# Fitting a minibinder to a heavy metal-binding domain protein

How can one small protein meet both oily and charged surfaces? That was the problem posed by this heavy metal-binding domain-containing protein from Desulfovibrionaceae, where leucines lay near lysines, arginines and exposed backbone. Covering a leucine sheds water cheaply, whereas covering a polar group calls for a replacement partner.

Our target: MLSLLKKPEQETRMPDKIQSAKDLFTSGQFPVVTTKEMPGKNVKRIIGLAAFRGYDMEQAFYGMITRALSNGANAIIGYRENVAFHPDGSKYISCYGTAVRQIEVKA

Our starting binder, 85 residues long: GSLEEALKIVEELVENVKEVPELKEEIKEIKEIVKEKSDDLYLVQLLYNIEDKIEEYEENGIKLDYSEVKELLKKIKERLKKLVQ

Computed backbone of the complex, before any changes:
Amino acid sequence: MLSLLKKPEQETRMPDKIQSAKDLFTSGQFPVVTTKEMPGKNVKRIIGLAAFRGYDMEQAFYGMITRALSNGANAIIGYRENVAFHPDGSKYISCYGTAVRQIEVKA
Amino acid sequence: GSLEEALKIVEELVENVKEVPELKEEIKEIKEIVKEKSDDLYLVQLLYNIEDKIEEYEENGIKLDYSEVKELLKKIKERLKKLVQ
Repeated sequence: MLSLLKKPEQETRMPDKIQSAKDLFTSGQFPVVTTKEMPGKNVKRIIGLAAFRGYDMEQAFYGMITRALSNGANAIIGYRENVAFHPDGSKYISCYGTAVRQIEVKA
Repeated sequence: GSLEEALKIVEELVENVKEVPELKEEIKEIKEIVKEKSDDLYLVQLLYNIEDKIEEYEENGIKLDYSEVKELLKKIKERLKKLVQ
């Protein structure tokens, strides 16, 4: 008898890292900017490169943010994106930037 | 460490927020458990936000806003409850 006759119960979604990253970005709690700094913010700590490759923008962009968030970043500065091609001609998208922990400027 | 243990620590902190040295150590412990046992990045961010406020107190003498820390702990508590259930 095959034990594979169980119903798939996985249709109920649990929070995952991609959805967490998307929620934070869309609510404005995780800014991504192309500049090296943001008005009103100081970089407290540079965490490092955050980068991700995907077949579409959503996968690449939120994959990048997920990696940054997992390392304690609260923002990405110097954001760039690139479209490139595998040797077989298929497309991929690279999203990358500097993951940082930044704080409000004291005034 | 388990998410259930992290929840118990957070519940105690919500009721009686401790002095900075002890608070800092417990937040660090909760954060490591959450990073290891969960995919919830918002929860991780809330914990880092508390560490930021502690660091501002320690480095710059900025008074620690216990009311603000308590609000963050309440958010952490509610999310941990969902993860444990």

Nothing here was measured: the structures were predicted, and every verdict on binding was inferred from them. Each mutant was compared with the parent sequence, meaning the best binder so far.

## p.Asp52Gln

The mutation p.Asp52Gln ranked worse. On the binder's third helix, Asp52 had formed salt bridges with target Lys44 and Arg101. The mutant had no reliable pose, but neutral glutamine presumably made a poorer partner for these cations.

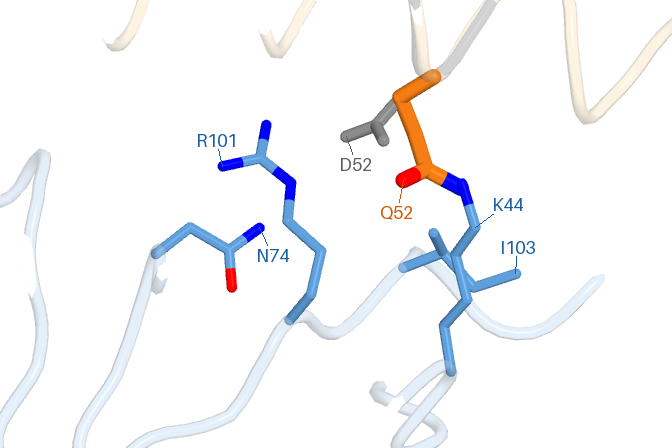
Here p.Asp52Gln is overlaid on the parent's pose near target Lys44 and Arg101, with the old side chain gray, the new orange and target residues blue. These views use one predicted model apiece and draw its polar contacts as dashes; the discussion ignores those that don't recur across predictions.

## p.Tyr42Asn

With p.Tyr42Asn, the prediction hardly moved. Tyrosine, early in the third helix, had rested against target Leu24, and asparagine did too, so the ring seemed dispensable.

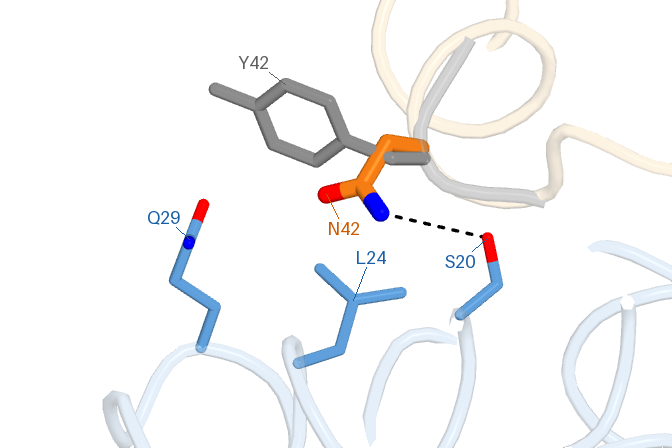
We see p.Tyr42Asn beside target Ser20, Leu24 and Gln29.

## p.Leu41Asp and p.Asn60Tyr

Together, p.Leu41Asp and p.Asn60Tyr came out far behind in the prediction. Leu41, on the same helix, had nestled among target Lys17, Ser20, Thr66 and Leu69, while Asn60 had no lasting contact. No dependable pose emerged. Burying a charge at 41 was the likelier culprit, though neither mutation was tested alone.

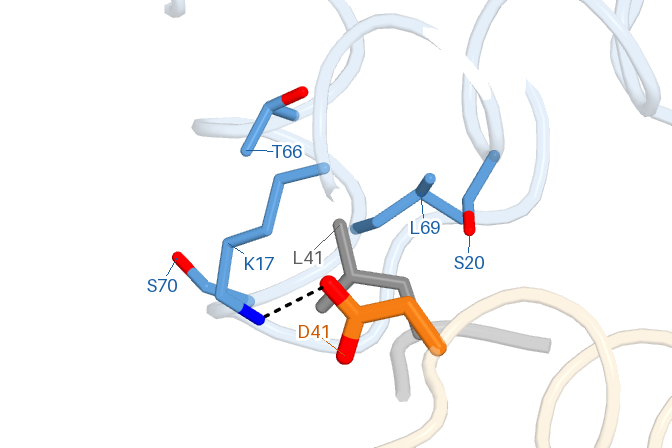
This is p.Leu41Asp among target Lys17, Ser20, Thr66 and Leu69.

## p.Glu56Arg

By the score, p.Glu56Arg was inferior, and its placement was uncertain. Farther along that helix, Glu56 had only grazed target Ile103. That contact explained little, though a cation may have been unwelcome near the target's basic residues.

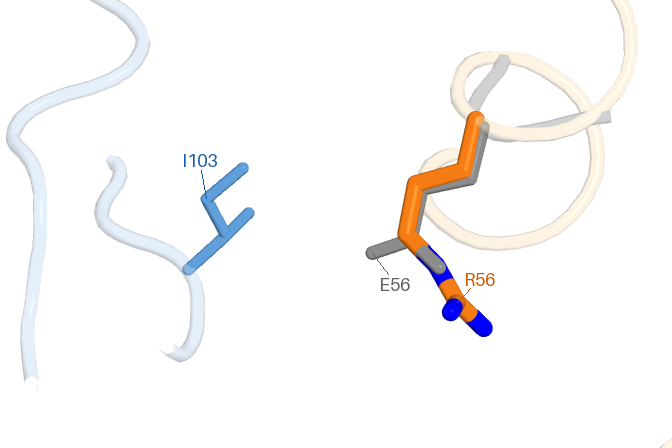
Overlaid on the parent's pose, p.Glu56Arg appears with target Ile103.

## p.Leu41Gly and p.Asn60Tyr

The pair p.Leu41Gly and p.Asn60Tyr was computed to be unfavorable, with no trustworthy pose. Glycine offered nothing to fill leucine's place against target Thr66 and Leu69, and it tends to loosen helices. The accompanying tyrosine again prevented a clean attribution.

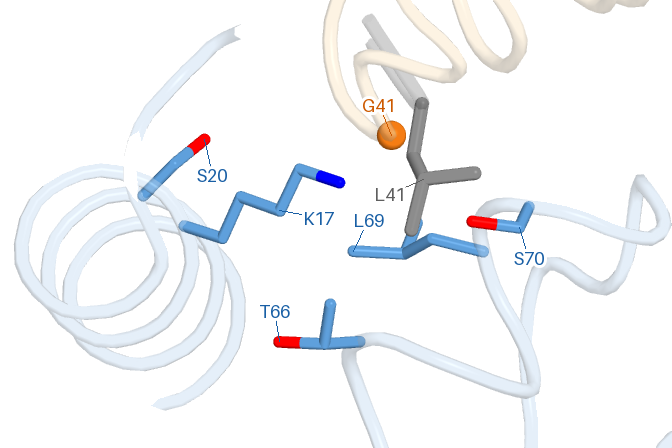
Target Ser20, Thr66 and Leu69 surround p.Leu41Gly.

## p.Glu56Phe

Next, p.Glu56Phe ranked worse. A ring might have extended glutamate's faint contact with target Ile103, but the binder could not be placed with confidence. Both arginine and phenylalanine removed an acid, suggesting that the charge mattered.

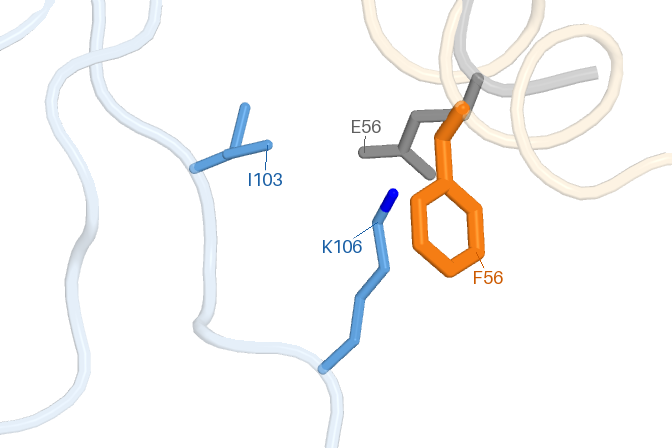
On the parent's pose, p.Glu56Phe is drawn with target Ile103 and Lys106.

## p.Asp40Gln

The mutation p.Asp40Gln was predicted to diminish binding greatly, and yielded no convincing pose. Asp40, in the loop before the third helix, had merely brushed target Ser20, too little to explain this. Aspartate often caps the start of a helix, so its role may have been structural.

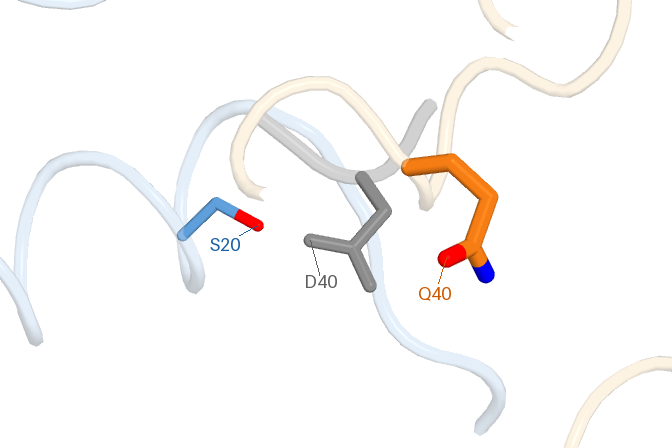
Overlaid on the parent's pose, p.Asp40Gln is shown with target Ser20.

## p.Asp39Phe and p.Ile62Asp

Combining these loop mutations, p.Asp39Phe and p.Ile62Asp, gave an inferior mutant by the score. Asp39 had leaned on target Asp16 and Lys17; phenylalanine kept only Lys17, and binder Leu41 lost its backbone hydrogen bond to target Ser20. The ring perhaps displaced the loop. Position 62 made no steady contact either way, but a charge there could have disturbed the fold.

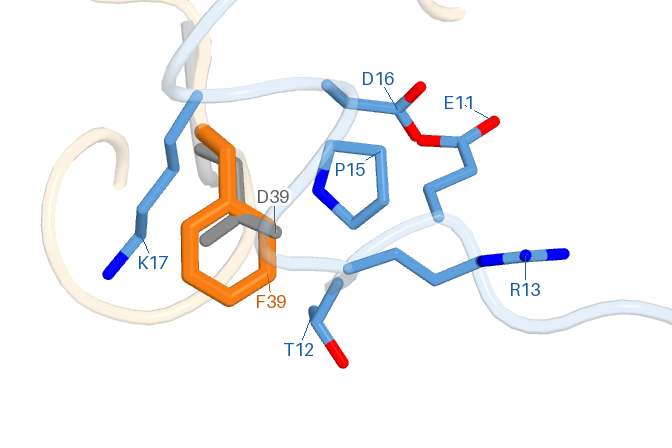
We see p.Asp39Phe with target Arg13, Asp16 and Lys17.

## p.Asp39Arg and p.Leu41Lys

With p.Asp39Arg and p.Leu41Lys, the mutant ranked far worse and lacked a credible pose. Both original residues had touched target Lys17. Repulsion from that lysine, or the loss of leucine's nonpolar packing, could have been responsible.

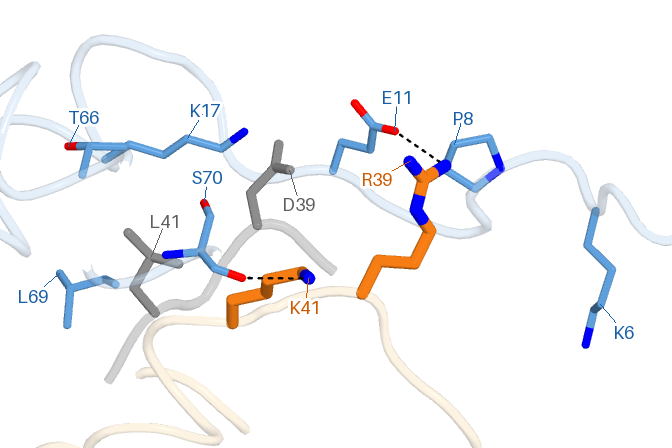
Both p.Asp39Arg and p.Leu41Lys appear with target Lys17, Thr66 and Leu69.

## p.Gln45Leu and p.Lys53Leu

The third-helix pair p.Gln45Leu and p.Lys53Leu came out far ahead in the prediction and became the parent sequence. Gln45 had touched target Leu69 and hydrogen-bonded to Arg101 and the Ala73 backbone. Leucine gave up those bonds and packed against Leu69 and Asn74. Meanwhile, binder Lys35 gained a hydrogen bond to the target's Ser70 backbone, and binder Leu41 reached target Ala21.

Why might losing hydrogen bonds help? They must compete with water, whereas leucine benefits from escaping it. Position 53 had no steady contact before or after, but could have shared the credit through helix stability or charge.

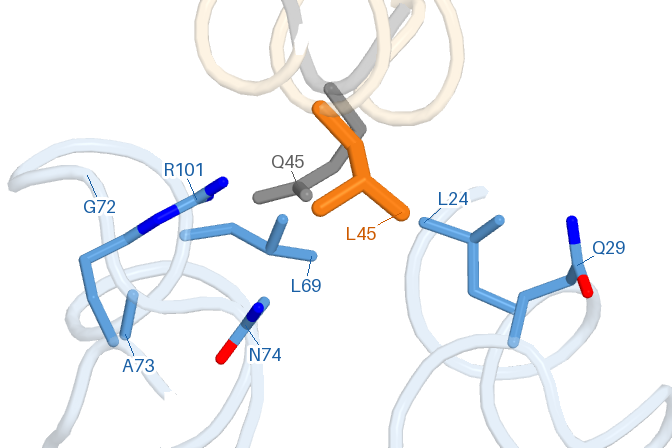
This is p.Gln45Leu among target Leu69, Ala73, Asn74 and Arg101.

## p.Tyr48Leu and p.Asp52Gln

Against this parent, p.Tyr48Leu with p.Asp52Gln was computed to be strongly unfavorable. In mid-helix, leucine kept tyrosine's contact with target Gly72 and added a backbone hydrogen bond to Arg101. Gln52 hydrogen-bonded to target Arg101 and touched Ile103, but its salt bridges were gone, as was binder Asn49's bond to Arg101. The new contacts apparently could not compensate, consistent with p.Asp52Gln alone.

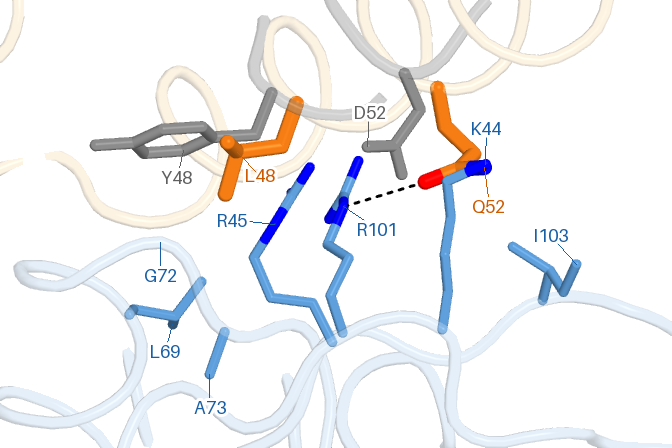
Target Lys44, Gly72 and Arg101 accompany p.Tyr48Leu and p.Asp52Gln.

## p.Asn49Asp

On its own, p.Asn49Asp was predicted to boost binding, and it was carried forward. A third-helix hydrogen bond to target Arg101 became a salt bridge. With shape nearly unchanged, charge was the likely cause.

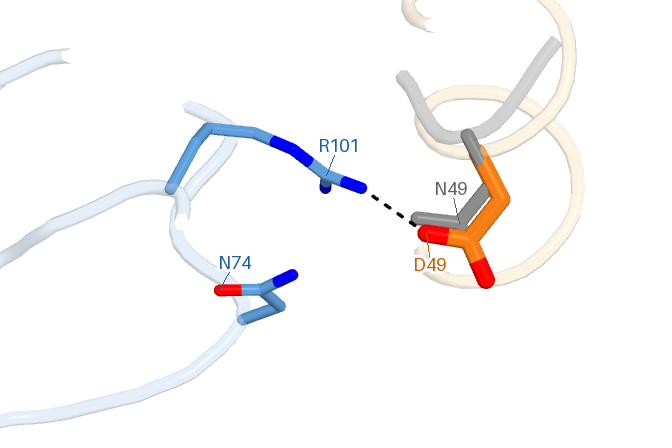
Here p.Asn49Asp is shown with target Asn74 and Arg101.

## p.Leu41Thr

The mutation p.Leu41Thr ranked far worse, leaving no reliable pose. This time position 41 changed alone. Shorter, polar threonine probably could not fill leucine's niche among target Ser20, Ala21, Thr66 and Leu69.

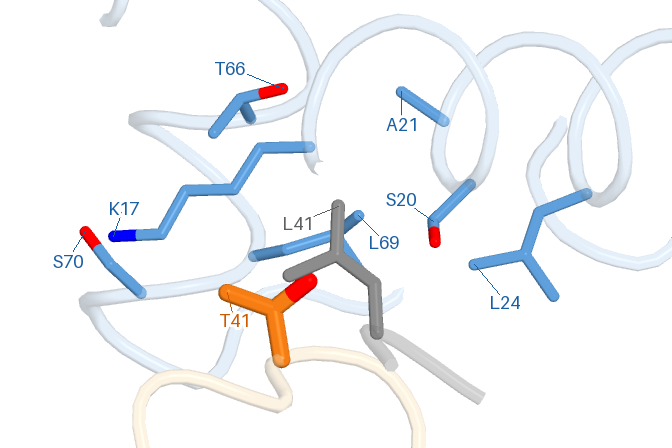
We see p.Leu41Thr among target Ser20, Ala21, Thr66 and Leu69.

## p.Tyr48Phe and p.Glu59Leu

The mutant carrying p.Tyr48Phe and p.Glu59Leu fell behind in the prediction. Phenylalanine lay against target Asn71 and Gly72 but lacked tyrosine's hydrogen bond to the Ser70 backbone. That suggested a useful hydroxyl, although position 59, without steady contacts in either form, also lost a charge.

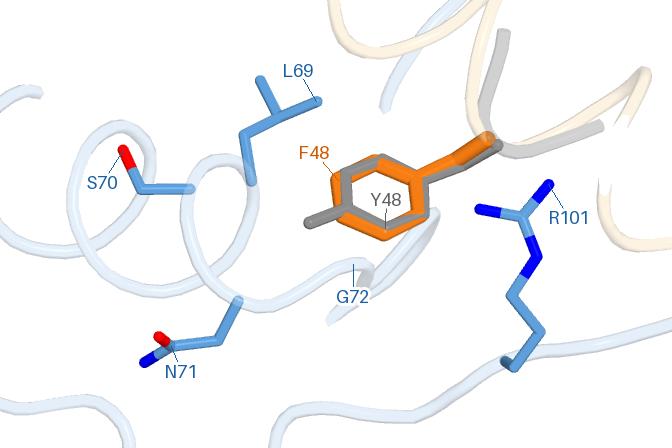
Target Ser70, Asn71 and Gly72 are drawn with p.Tyr48Phe.

## p.Lys35Glu and p.Glu56Asp

Making p.Lys35Glu and p.Glu56Asp left the ranking about level, so the parent sequence stayed. On the second helix, position 35 traded its hydrogen bond to the target's Ser70 backbone for a glancing contact with Arg13. Asp56 formed a salt bridge with target Lys44, which glutamate had only skimmed, and binder Asp52 gained one with target Arg45. Gains and losses may have cancelled.

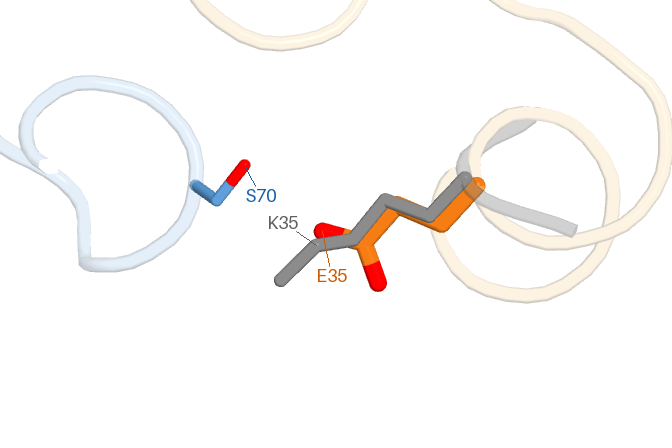
This view shows p.Lys35Glu with target Ser70.

## p.Asp49Glu

The mutation p.Asp49Glu was computed to be roughly neutral and was not kept. The longer acid lost its salt bridge to target Arg101, and binder Leu41 and Tyr42 lost contacts with target Lys17 and Gln29, respectively. However, binder Leu45 reached target Leu24, and binder Tyr48 hydrogen-bonded to the target backbone at Leu69 and Gly72. Those shifts may have compensated, or nearby negative charge may have sufficed.

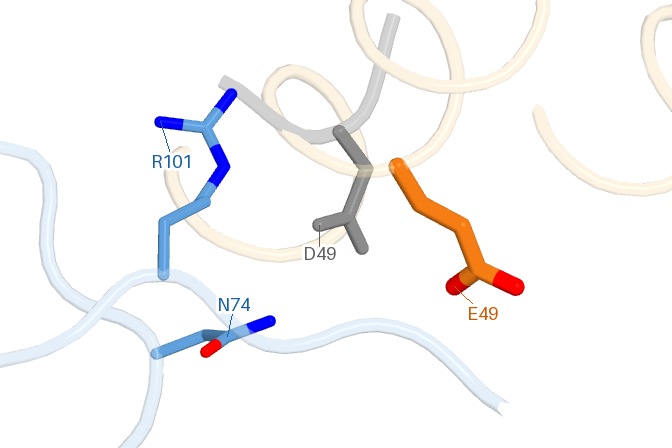
Here p.Asp49Glu appears with target Asn74 and Arg101.

## p.Asp39Pro and p.Leu46Arg

Together, p.Asp39Pro and p.Leu46Arg were superior by the score and were retained. Proline kept the contacts with target Asp16 and Lys17 and added Arg13, perhaps stiffening the loop. On the third helix, Arg46 hydrogen-bonded to target Gln29, where leucine had made no steady contact. Binder Leu45 gained target Leu24, while binder Leu41 left target Lys17 and binder Tyr42 lost its bond to Gln29. Either mutation could have driven the improvement.

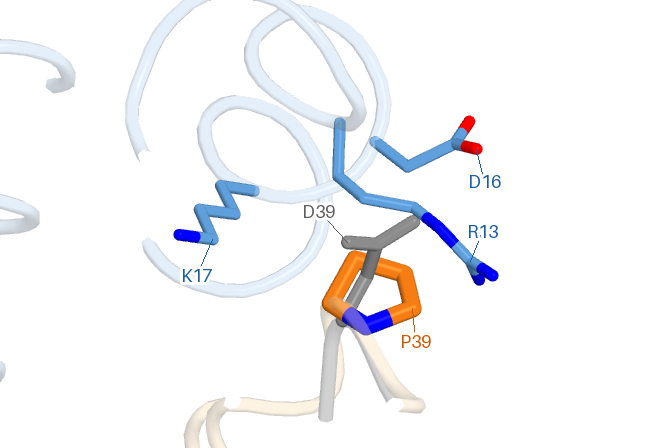
We see p.Asp39Pro with target Arg13, Asp16 and Lys17.

## What this target wanted

That mutant was the best overall, ranking far better than the start, with a confidently predicted interface. It carried p.Asp39Pro, p.Gln45Leu, p.Leu46Arg, p.Asn49Asp and p.Lys53Leu.

Our final binder: GSLEEALKIVEELVENVKEVPELKEEIKEIKEIVKEKSPDLYLVLRLYDIEDLIEEYEENGIKLDYSEVKELLKKIKERLKKLVQ

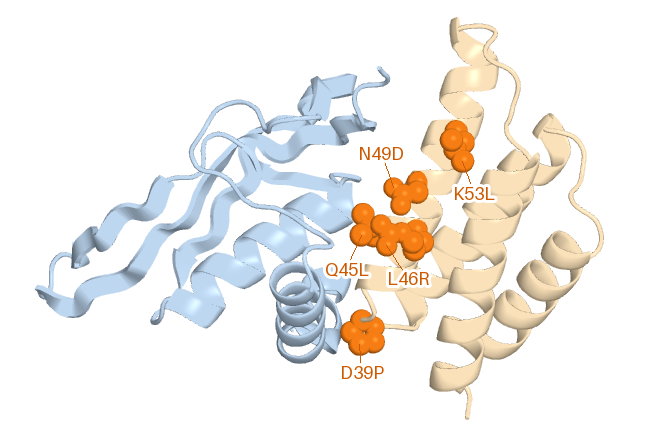
The final complex shows the target in pale blue, the binder in pale orange and the changed side chains as orange spheres.

So what did the predictions favor? The binder's third helix carried most of the interface, with leucines at 41 and 45 covering the patch around target Leu69. Acids at 49, 52 and 55 met target Arg101, Lys44 and Arg45, though 55 was never varied. Tyr48 offered its hydroxyl to the target backbone. Pro39 and Arg46 were favored as a pair, while position 42 tolerated a smaller residue.

The predictions argued against shrinking Leu41 or making it polar, against giving up the acids at 40, 52 and 56, and, less firmly, against bulky residues at 39. They favored nonpolar side chains over the target's leucines and negative charge beside its basic strands.